Mutating a nanobody against a polymerase beta nucleotidyltransferase domain

Our target is a polymerase beta nucleotidyltransferase domain-containing protein from Acidobacteriota.

Target sequence: MKMATGFIDKDAVLAARNLLRSMGATQVFIFGSAAKGRLRPDSDVDMAATGLPSQVYFSAVSKASDLLGRPVDLVDLDEPTPLVGYLLASGELVRVE

Starting nanobody, numbered sequentially along the chain: QVQLVESGGGVVQTGDSLMLSCTVSGHTLSIFDMGWFRQTPRKQREFVAAIAASDGSTIYGNSVKGRFTVSRDNAKNMVYLRMNSLKPEDTAVYFCAVKPARGVTYPPGRPGIYWGQGTQVTVSS

The two are predicted to dock like this:
């Protein structure tokens, strides 16, 4: 098995989701290696959100990283980029309940 | 390719003021929301300040409110962080960061934040 090992703490992910929602996010997701249970020890956690106000985006990244104890890549799903289009269409986004 | 270069770091005394600059190249600054972060060893990057492209509105981290001011000069493609009343706790590597503002279509290599390489600020007691 060639899988990277490492799990993100589900309670920490839920705390990050709650933080992002308290800052205005409407939907919060994980994707990439964290969502697949393949998170490497040195990898960022891939998260995505809708509805997050632009002015709090940078502080949201910082606060989510603190809660997860590792760097967070936060994709702004309201941004009109090809990657956002792909993520929304592909089913790779896993909603954080 | 968007590149960010910070400057203006150095060694200062408690209570001093310092201004950091960030030069943005490879694209005009006007389409970017801009932010400043700082990092000490063994900690995640801490949010310091941000300034929006759309209306120039600013937001600050709690630890720096009232002491730091972020500003931008789109004509010079520069962002600034004025740091007053510096404390030893402000010692860190400071990074500038950009993200394309919403409603602006631009094909970046990756979504999310583009980072500078950082400049060291050391505040002696």
């Amino acid at each position: 098995m060639k899988m990277a090992t490492g799990f993100i703490d589900k309670d920490a992910v839920l705390a990050a989701r709650n933080l992002l929602r308290s800052m205005g996010a409407t939907q919060v997701f994980i994707f990439g290696s964290a969502a697949k249970g393949r998170l490497r020890p040195d990898s960022d956690v891939d998260m995505a959100a809708t509805g997050l106000p632009s002015q709090v985006y940078f502080s949201a990244v910082s606060k989510a990283s603190d809660l997860l104890g590792r760097p967070v890549d936060l994709v702004d799903l309201d941004e009109p980029t090809p990657l956002v289009g792909y993520l929304l269409a592909s089913g790779e986004l896993v909603r954080v309940e | 390719q968007v590149q960010l270069v910070e400057s203006g770091g150095g060694v200062v005394q408690t209570g001093d003021s310092l201004m950091l600059s960030c030069t943005v190249s490879g694209h005009t600054l006007s389409i970017f929301d801009m932010g400043w972060f700082r990092q000490t060893p063994r900690k995640q990057r801490e949010f310091v300040a941000a300034i929006a492209a759309s209306d120039g509105s600013t937001i600050y981290g709690n630890s720096v409110k009232g002491r730091f001011t972020v500003s931008r000069d789109n004509a010079k493609n520069m962002v600034y962080l004025r740091m007053n009343s510096l404390k030893p706790e402000d010692t860190a590597v400071y990074f500038c960061a950009v993200k394309p503002a919403r409603g602006v279509t631009y094909p970046p290599g990756r979504p999310g934040i583009y980072w500078g390489q950082g400049t060291q600020v050391t505040v002696s007691s």

Every structure and binding effect described here is a prediction, and none has been measured.

We begin with the starting nanobody as our template and make two mutations in CDR3, glycine 103 to phenylalanine and glycine 112 to phenylalanine. The predicted effect is negative. The model cannot place either nanobody on the target with confidence, so we have no contacts to explain why.

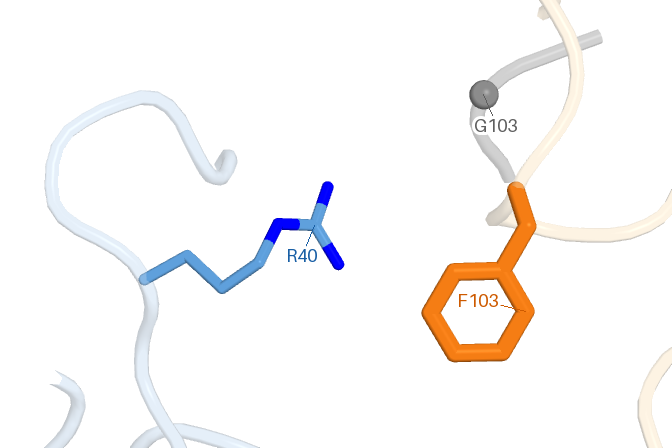
Glycine 103 to phenylalanine near the target's Arg40, with the old binder laid onto the new pose; in all close-ups, old side chains are gray, new ones orange and target residues blue. Here and below, any dashes link polar atoms that lie close in one sampled model; some don't hold up in repeat predictions, and the text doesn't count them.

Round two changes arginine 102 to phenylalanine, also in CDR3, and computed binding goes down. We have traded a positive charge for an aromatic ring, but with the pose still uncertain, we cannot say what that does at the interface.

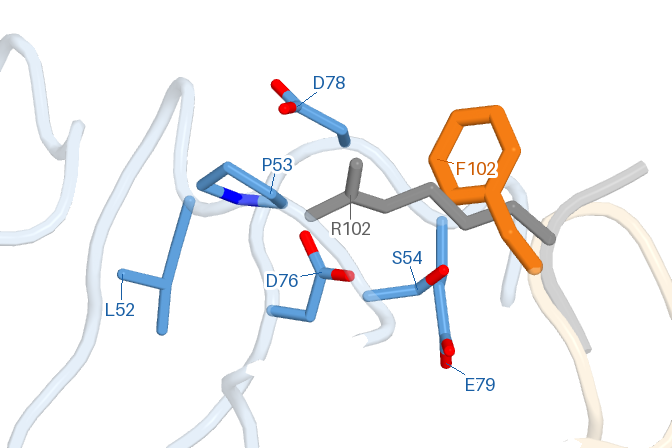
Arginine 102 to phenylalanine, with target residues including Asp76, Asp78 and Glu79.

Next come lysine 99 to histidine and arginine 102 to proline. This variant is less likely to bind, by the model. CDR3 loses positive charge, and proline restricts its backbone. Either could matter, though there is no reliable pose to check.

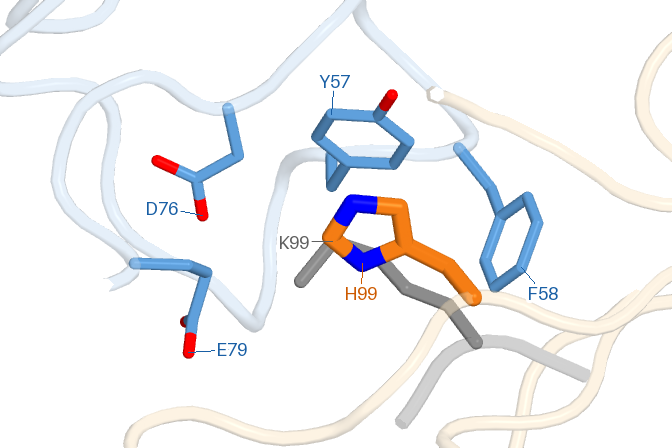
Lysine 99 to histidine, with the target's Tyr57, Phe58, Asp76 and Glu79.

In round four we try aspartate 33 to glutamate in CDR1 and isoleucine 59 to leucine in CDR2. Computed binding stays about level. Both mutations preserve the character of the side chain, the pose remains unsettled, and we keep the template.

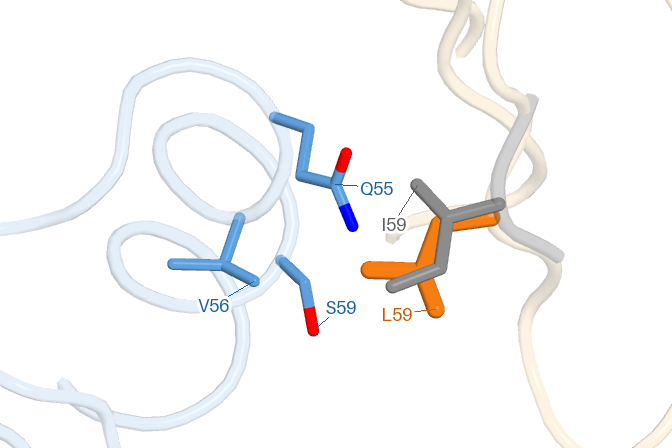
Isoleucine 59 to leucine, with the target's Gln55, Val56 and Ser59.

Now take glycine 35 to tryptophan in CDR1, with isoleucine 113 to glutamine in CDR3. The pair is expected to hurt. One adds bulk and the other makes a hydrophobic position polar, but no dependable contacts tell us which matters.

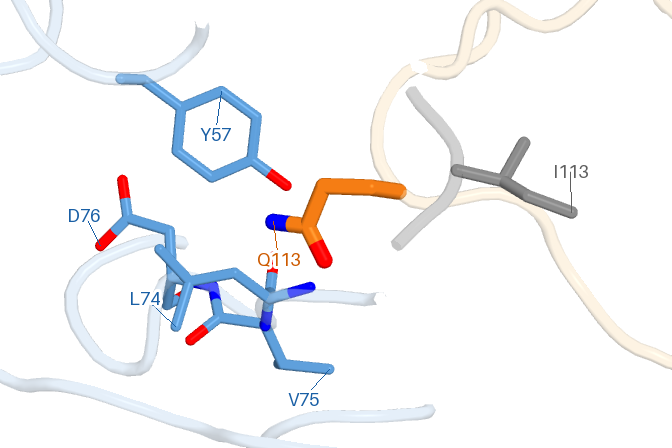
Isoleucine 113 to glutamine near the target's Tyr57, Leu74, Val75 and Asp76, with the old binder laid onto the new pose.

Round six puts two mutations side by side, arginine 102 to asparagine and glycine 103 to serine. They are predicted to diminish binding. Again the pose is uncertain, though we can notice that every variant lacking Arg102 has so far fallen behind.

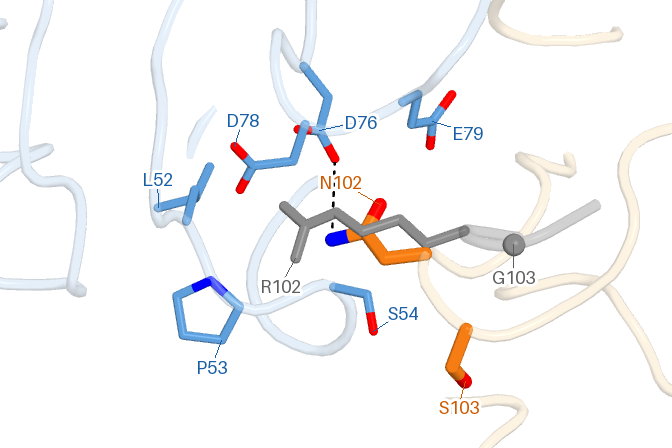
Arginine 102 to asparagine and glycine 103 to serine, with target residues including Asp76, Asp78 and Glu79.

Round seven brings alanine 97 to histidine and proline 100 to threonine, both in CDR3. Computed binding goes up, and the model now settles on a pose. His97 rests against Phe58 on a target helix, while Thr100 meets Thr81 in a target loop. Histidine offers a ring that alanine lacks, and removing proline may free the backbone, but we cannot divide the credit. Both mutations enter the template.

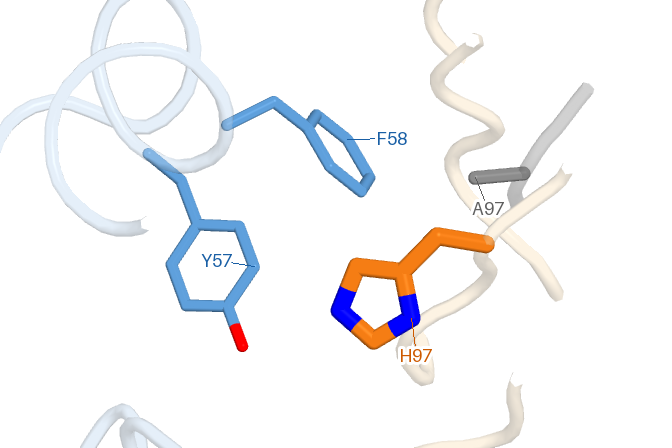
Alanine 97 to histidine, with the target's Tyr57 and Phe58.

On this new template we change isoleucine 113 to phenylalanine. The predicted effect is strongly negative. Ile113 sits against Leu74 and Val75 on a target strand, and with phenylalanine there, the pose is no longer trustworthy. Both side chains are hydrophobic, so shape is the likely issue: a broad ring may not fit where a compact, branched group does.

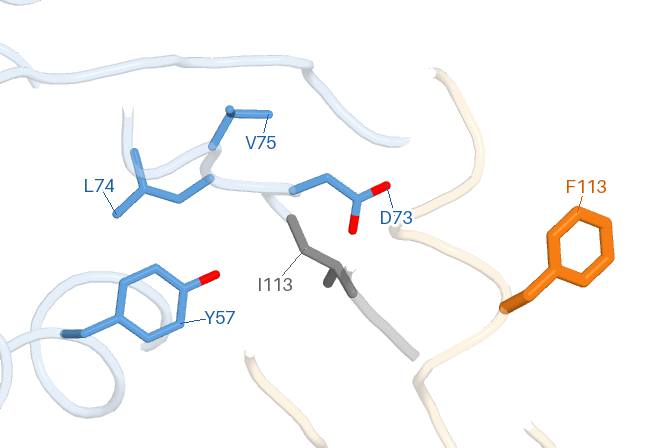
Isoleucine 113 to phenylalanine near the target's Tyr57, Asp73, Leu74 and Val75, with the variant laid onto the earlier design's pose.

What about arginine 102 to lysine? This is expected to hurt. In the template, Arg102 lies along the target's acidic Asp76, Asp78 and Glu79, forms salt bridges with the aspartates, and hydrogen bonds to the backbone of the target's Leu52. With lysine, the model loses confidence in the pose. Charge alone seems insufficient, perhaps because arginine's flat guanidinium group can donate hydrogen bonds to several partners at once.

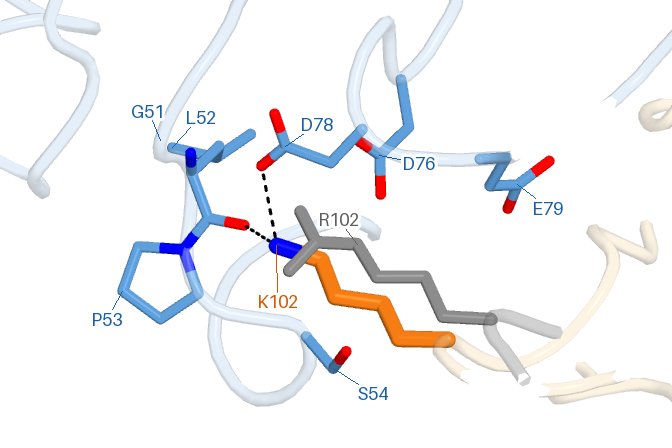
Arginine 102 to lysine, with target residues including Leu52, Asp76, Asp78 and Glu79.

Round ten takes us to CDR2, with alanine 52 to leucine. This is predicted to boost binding greatly. The alanine has no consistent contact, whereas leucine reaches Ser54 and Gln55 on the target helix that carries Phe58. Elsewhere, the nanobody's Ile113 adds contact with the target's Asp73. The longer side chain probably fills a gap and helps seat the whole nanobody. We carry it forward.

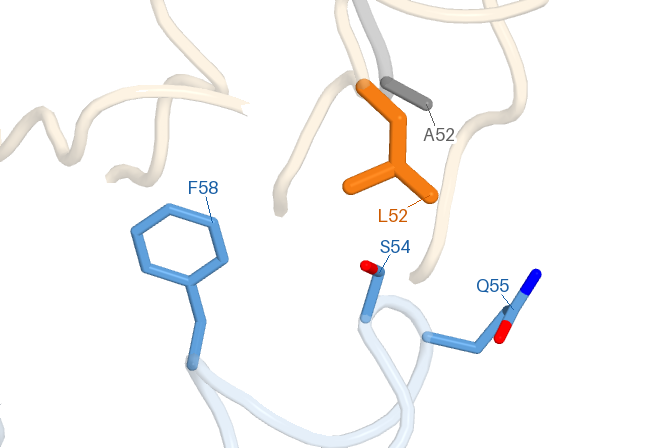
Alanine 52 to leucine, with the target's Ser54, Gln55 and Phe58.

We then combine aspartate 33 to serine with lysine 99 to arginine. Computed binding goes down sharply. In the template, Asp33 leans on the target's Phe58, and Lys99 lies against Tyr57 and Asp76, forming salt bridges with Asp76 and Glu79. The variant has no reliable pose. Serine may be too short, or arginine too bulky, and this round cannot separate the two.

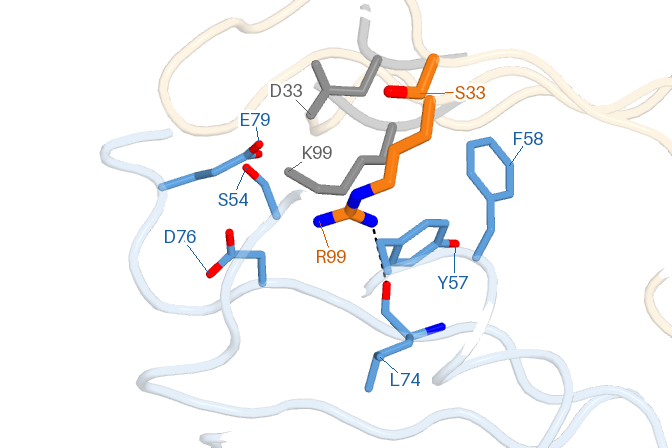
Lysine 99 to arginine and aspartate 33 to serine, with target residues including Tyr57, Phe58, Asp76 and Glu79.

Round twelve is glycine 35 to threonine. The result is far less likely to bind, by the model. Gly35 only grazes the target's Phe58, yet threonine here leaves the pose in doubt. Glycine may be leaving room for that ring, which would also fit the earlier setback in the pair containing tryptophan 35.

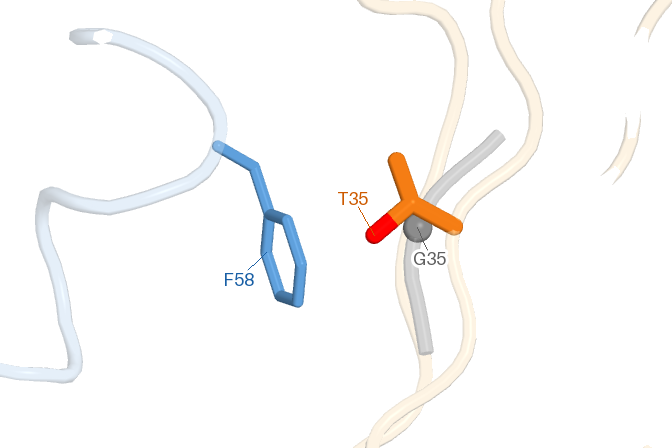
Glycine 35 to threonine, with the target's Phe58.

Back in CDR3, we try alanine 101 to leucine, and the predicted effect is large and negative. Neither side chain holds a steady contact with the target. Next door, however, Arg102 loses its hydrogen bond to the target's Leu52 backbone, along with its packing and salt bridge at Asp78. The nanobody's Tyr106 gains contact with the target's Leu83, apparently too little to compensate. The added bulk probably shifts the loop.

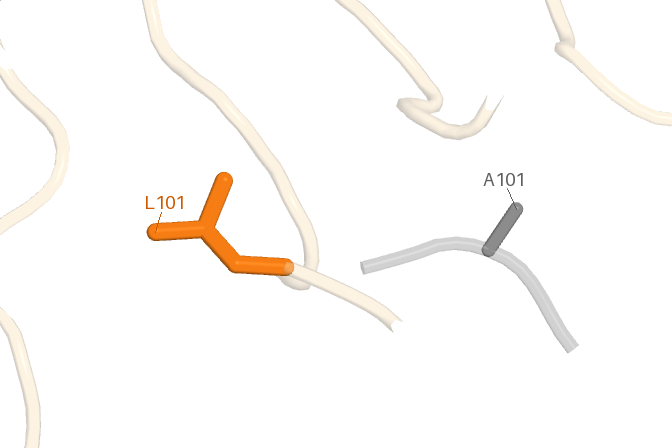
Alanine 101 to leucine, with the old binder laid onto the new pose and no target residue close enough to draw.

Round fourteen changes glycine 112 to asparagine. This one is expected to help. Where glycine has no lasting contact, asparagine hydrogen bonds to the target's Glu79 and Thr81 and nestles against Thr81 and Leu83. The nanobody's Thr100 also gains a hydrogen bond to Glu79, and its Pro108 meets the target's Pro82. In exchange, Lys99 stops packing against Asp76, though their salt bridge remains, and framework Trp115 leaves the target's Val61.

A small amide seems well matched to this polar loop, an advantage the phenylalanine in our first pair could not offer. Asn112 joins the template.

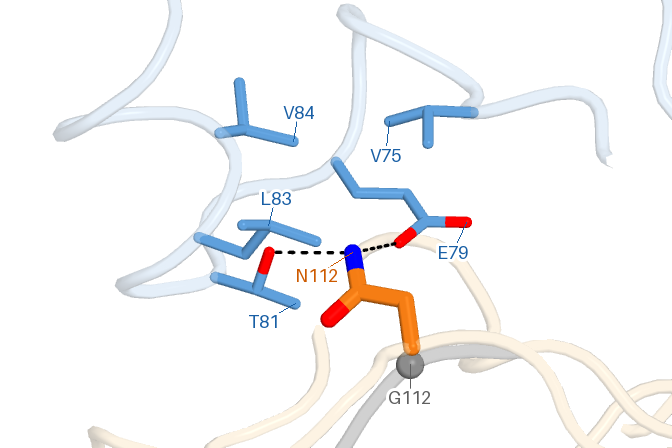
Glycine 112 to asparagine, with target residues including Glu79, Thr81 and Leu83.

Now we make alanine 101 to serine. The predicted effect is essentially neutral. Both residues merely brush the target's Glu79. Set beside the leucine result, this suggests that staying small matters more here than polarity. The template keeps alanine.

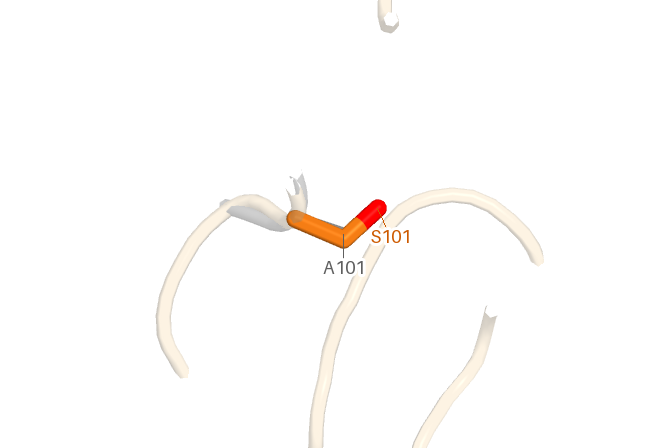
Alanine 101 to serine, with no target residue close enough to draw.

Round sixteen pairs arginine 102 to tyrosine with tyrosine 106 to serine. Together they are predicted to diminish binding severely. Tyr102 makes a backbone hydrogen bond to the target's Glu79, but arginine's salt bridges and its bond to the target's Leu52 are gone. Tyr106 packs against the target's Thr81, while Ser106 only skims Thr81 and Pro82. The nanobody's Thr100, Pro108 and Asn112 each lose a contact too, suggesting that CDR3 loosens broadly.

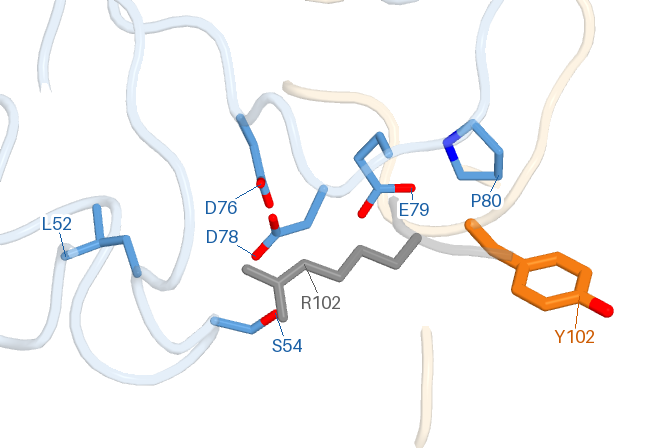
Arginine 102 to tyrosine, with target residues including Leu52, Asp76, Asp78 and Glu79.

Our next pair is lysine 99 to tyrosine and isoleucine 113 to leucine. Computed binding goes down steeply, and no dependable pose remains. Tyrosine cannot reproduce lysine's salt bridges to the target's Asp76 and Glu79. Leucine branches differently from isoleucine and may fit less well along the target's Asp73, Leu74 and Val75. Either could be responsible.

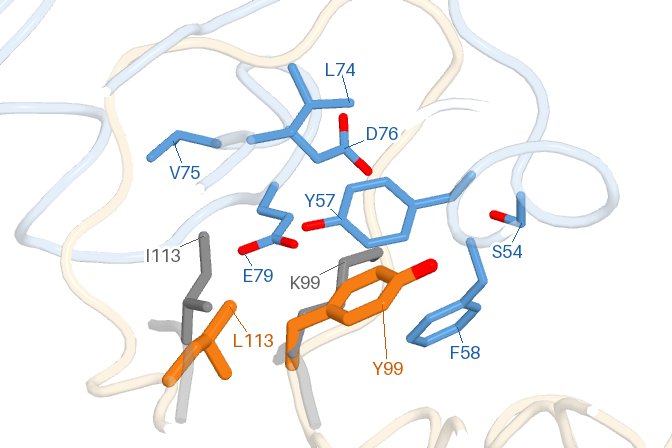
Lysine 99 to tyrosine and isoleucine 113 to leucine near target residues including Leu74, Val75, Asp76 and Glu79, with the variant laid onto the earlier design's pose.

In round eighteen we test arginine 102 to tyrosine alone. It is expected to hurt badly. The ring still touches the target's Asp78, but the salt bridges and the hydrogen bond to the target's Leu52 disappear. Thr100 trades its hydrogen bond with Glu79 for packing on Thr81, and Asn112 loses its bond to Thr81 and its contact with Leu83. So this mutation can cause a large predicted loss even with Tyr106 intact.

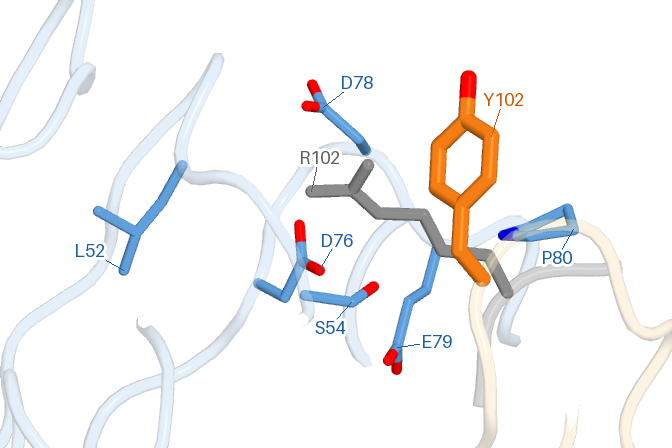
Arginine 102 to tyrosine on its own, with target residues including Leu52, Asp76, Asp78 and Glu79.

The best design is therefore the template from round fourteen, carrying alanine 52 to leucine, alanine 97 to histidine, proline 100 to threonine and glycine 112 to asparagine. By the model, it is far more likely to bind than the start, and its interface is confidently placed.

Final sequence: QVQLVESGGGVVQTGDSLMLSCTVSGHTLSIFDMGWFRQTPRKQREFVAAILASDGSTIYGNSVKGRFTVSRDNAKNMVYLRMNSLKPEDTAVYFCHVKTARGVTYPPGRPNIYWGQGTQVTVSS

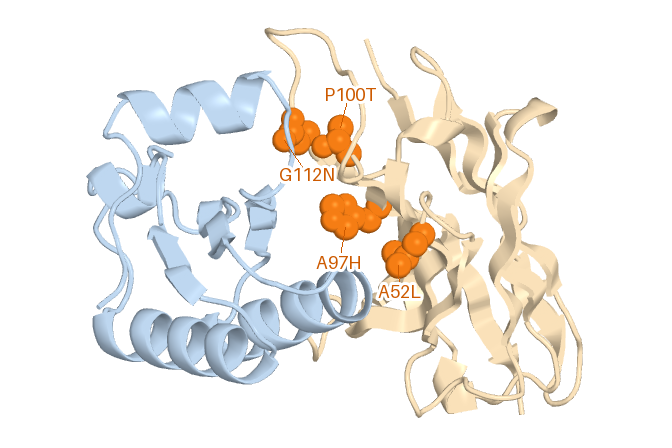
The final complex, with the target pale blue, the binder pale orange and side chains that differ from the start as orange spheres.

So what does this target want? The predictions first favor covering the helix around its Phe58. The nanobody surrounds that ring with Asp33, Phe37, Phe47, Ala50 and His97, leaves room with Gly35, and reaches the target's Ser54 and Gln55 with a leucine at position 52. Framework residues extend the interface, although we never vary them: Arg45 and Phe47 make backbone hydrogen bonds to the target's Ser62, Gln44 bonds to its Gly69 backbone, and Trp115 to its Asp73.

At the target's acidic Asp76, Asp78 and Glu79, the predictions favor positive side chains. Position 102 specifically prefers arginine. Lysine looks best at 99, though its replacements are only tested in pairs. Nearby, the target's Glu79 and Thr81 suit small hydrogen-bonding groups such as Thr100 and Asn112, with Tyr106 and Pro108 packing alongside. The target's strand from Asp73 to Val75 suits a compact hydrophobic residue, Ile113.

The predictions argue against replacing Arg102, putting an aromatic ring at 113, or adding bulk at 35 or 101, where the side chain hardly meets the target but a larger one appears to upset the fit.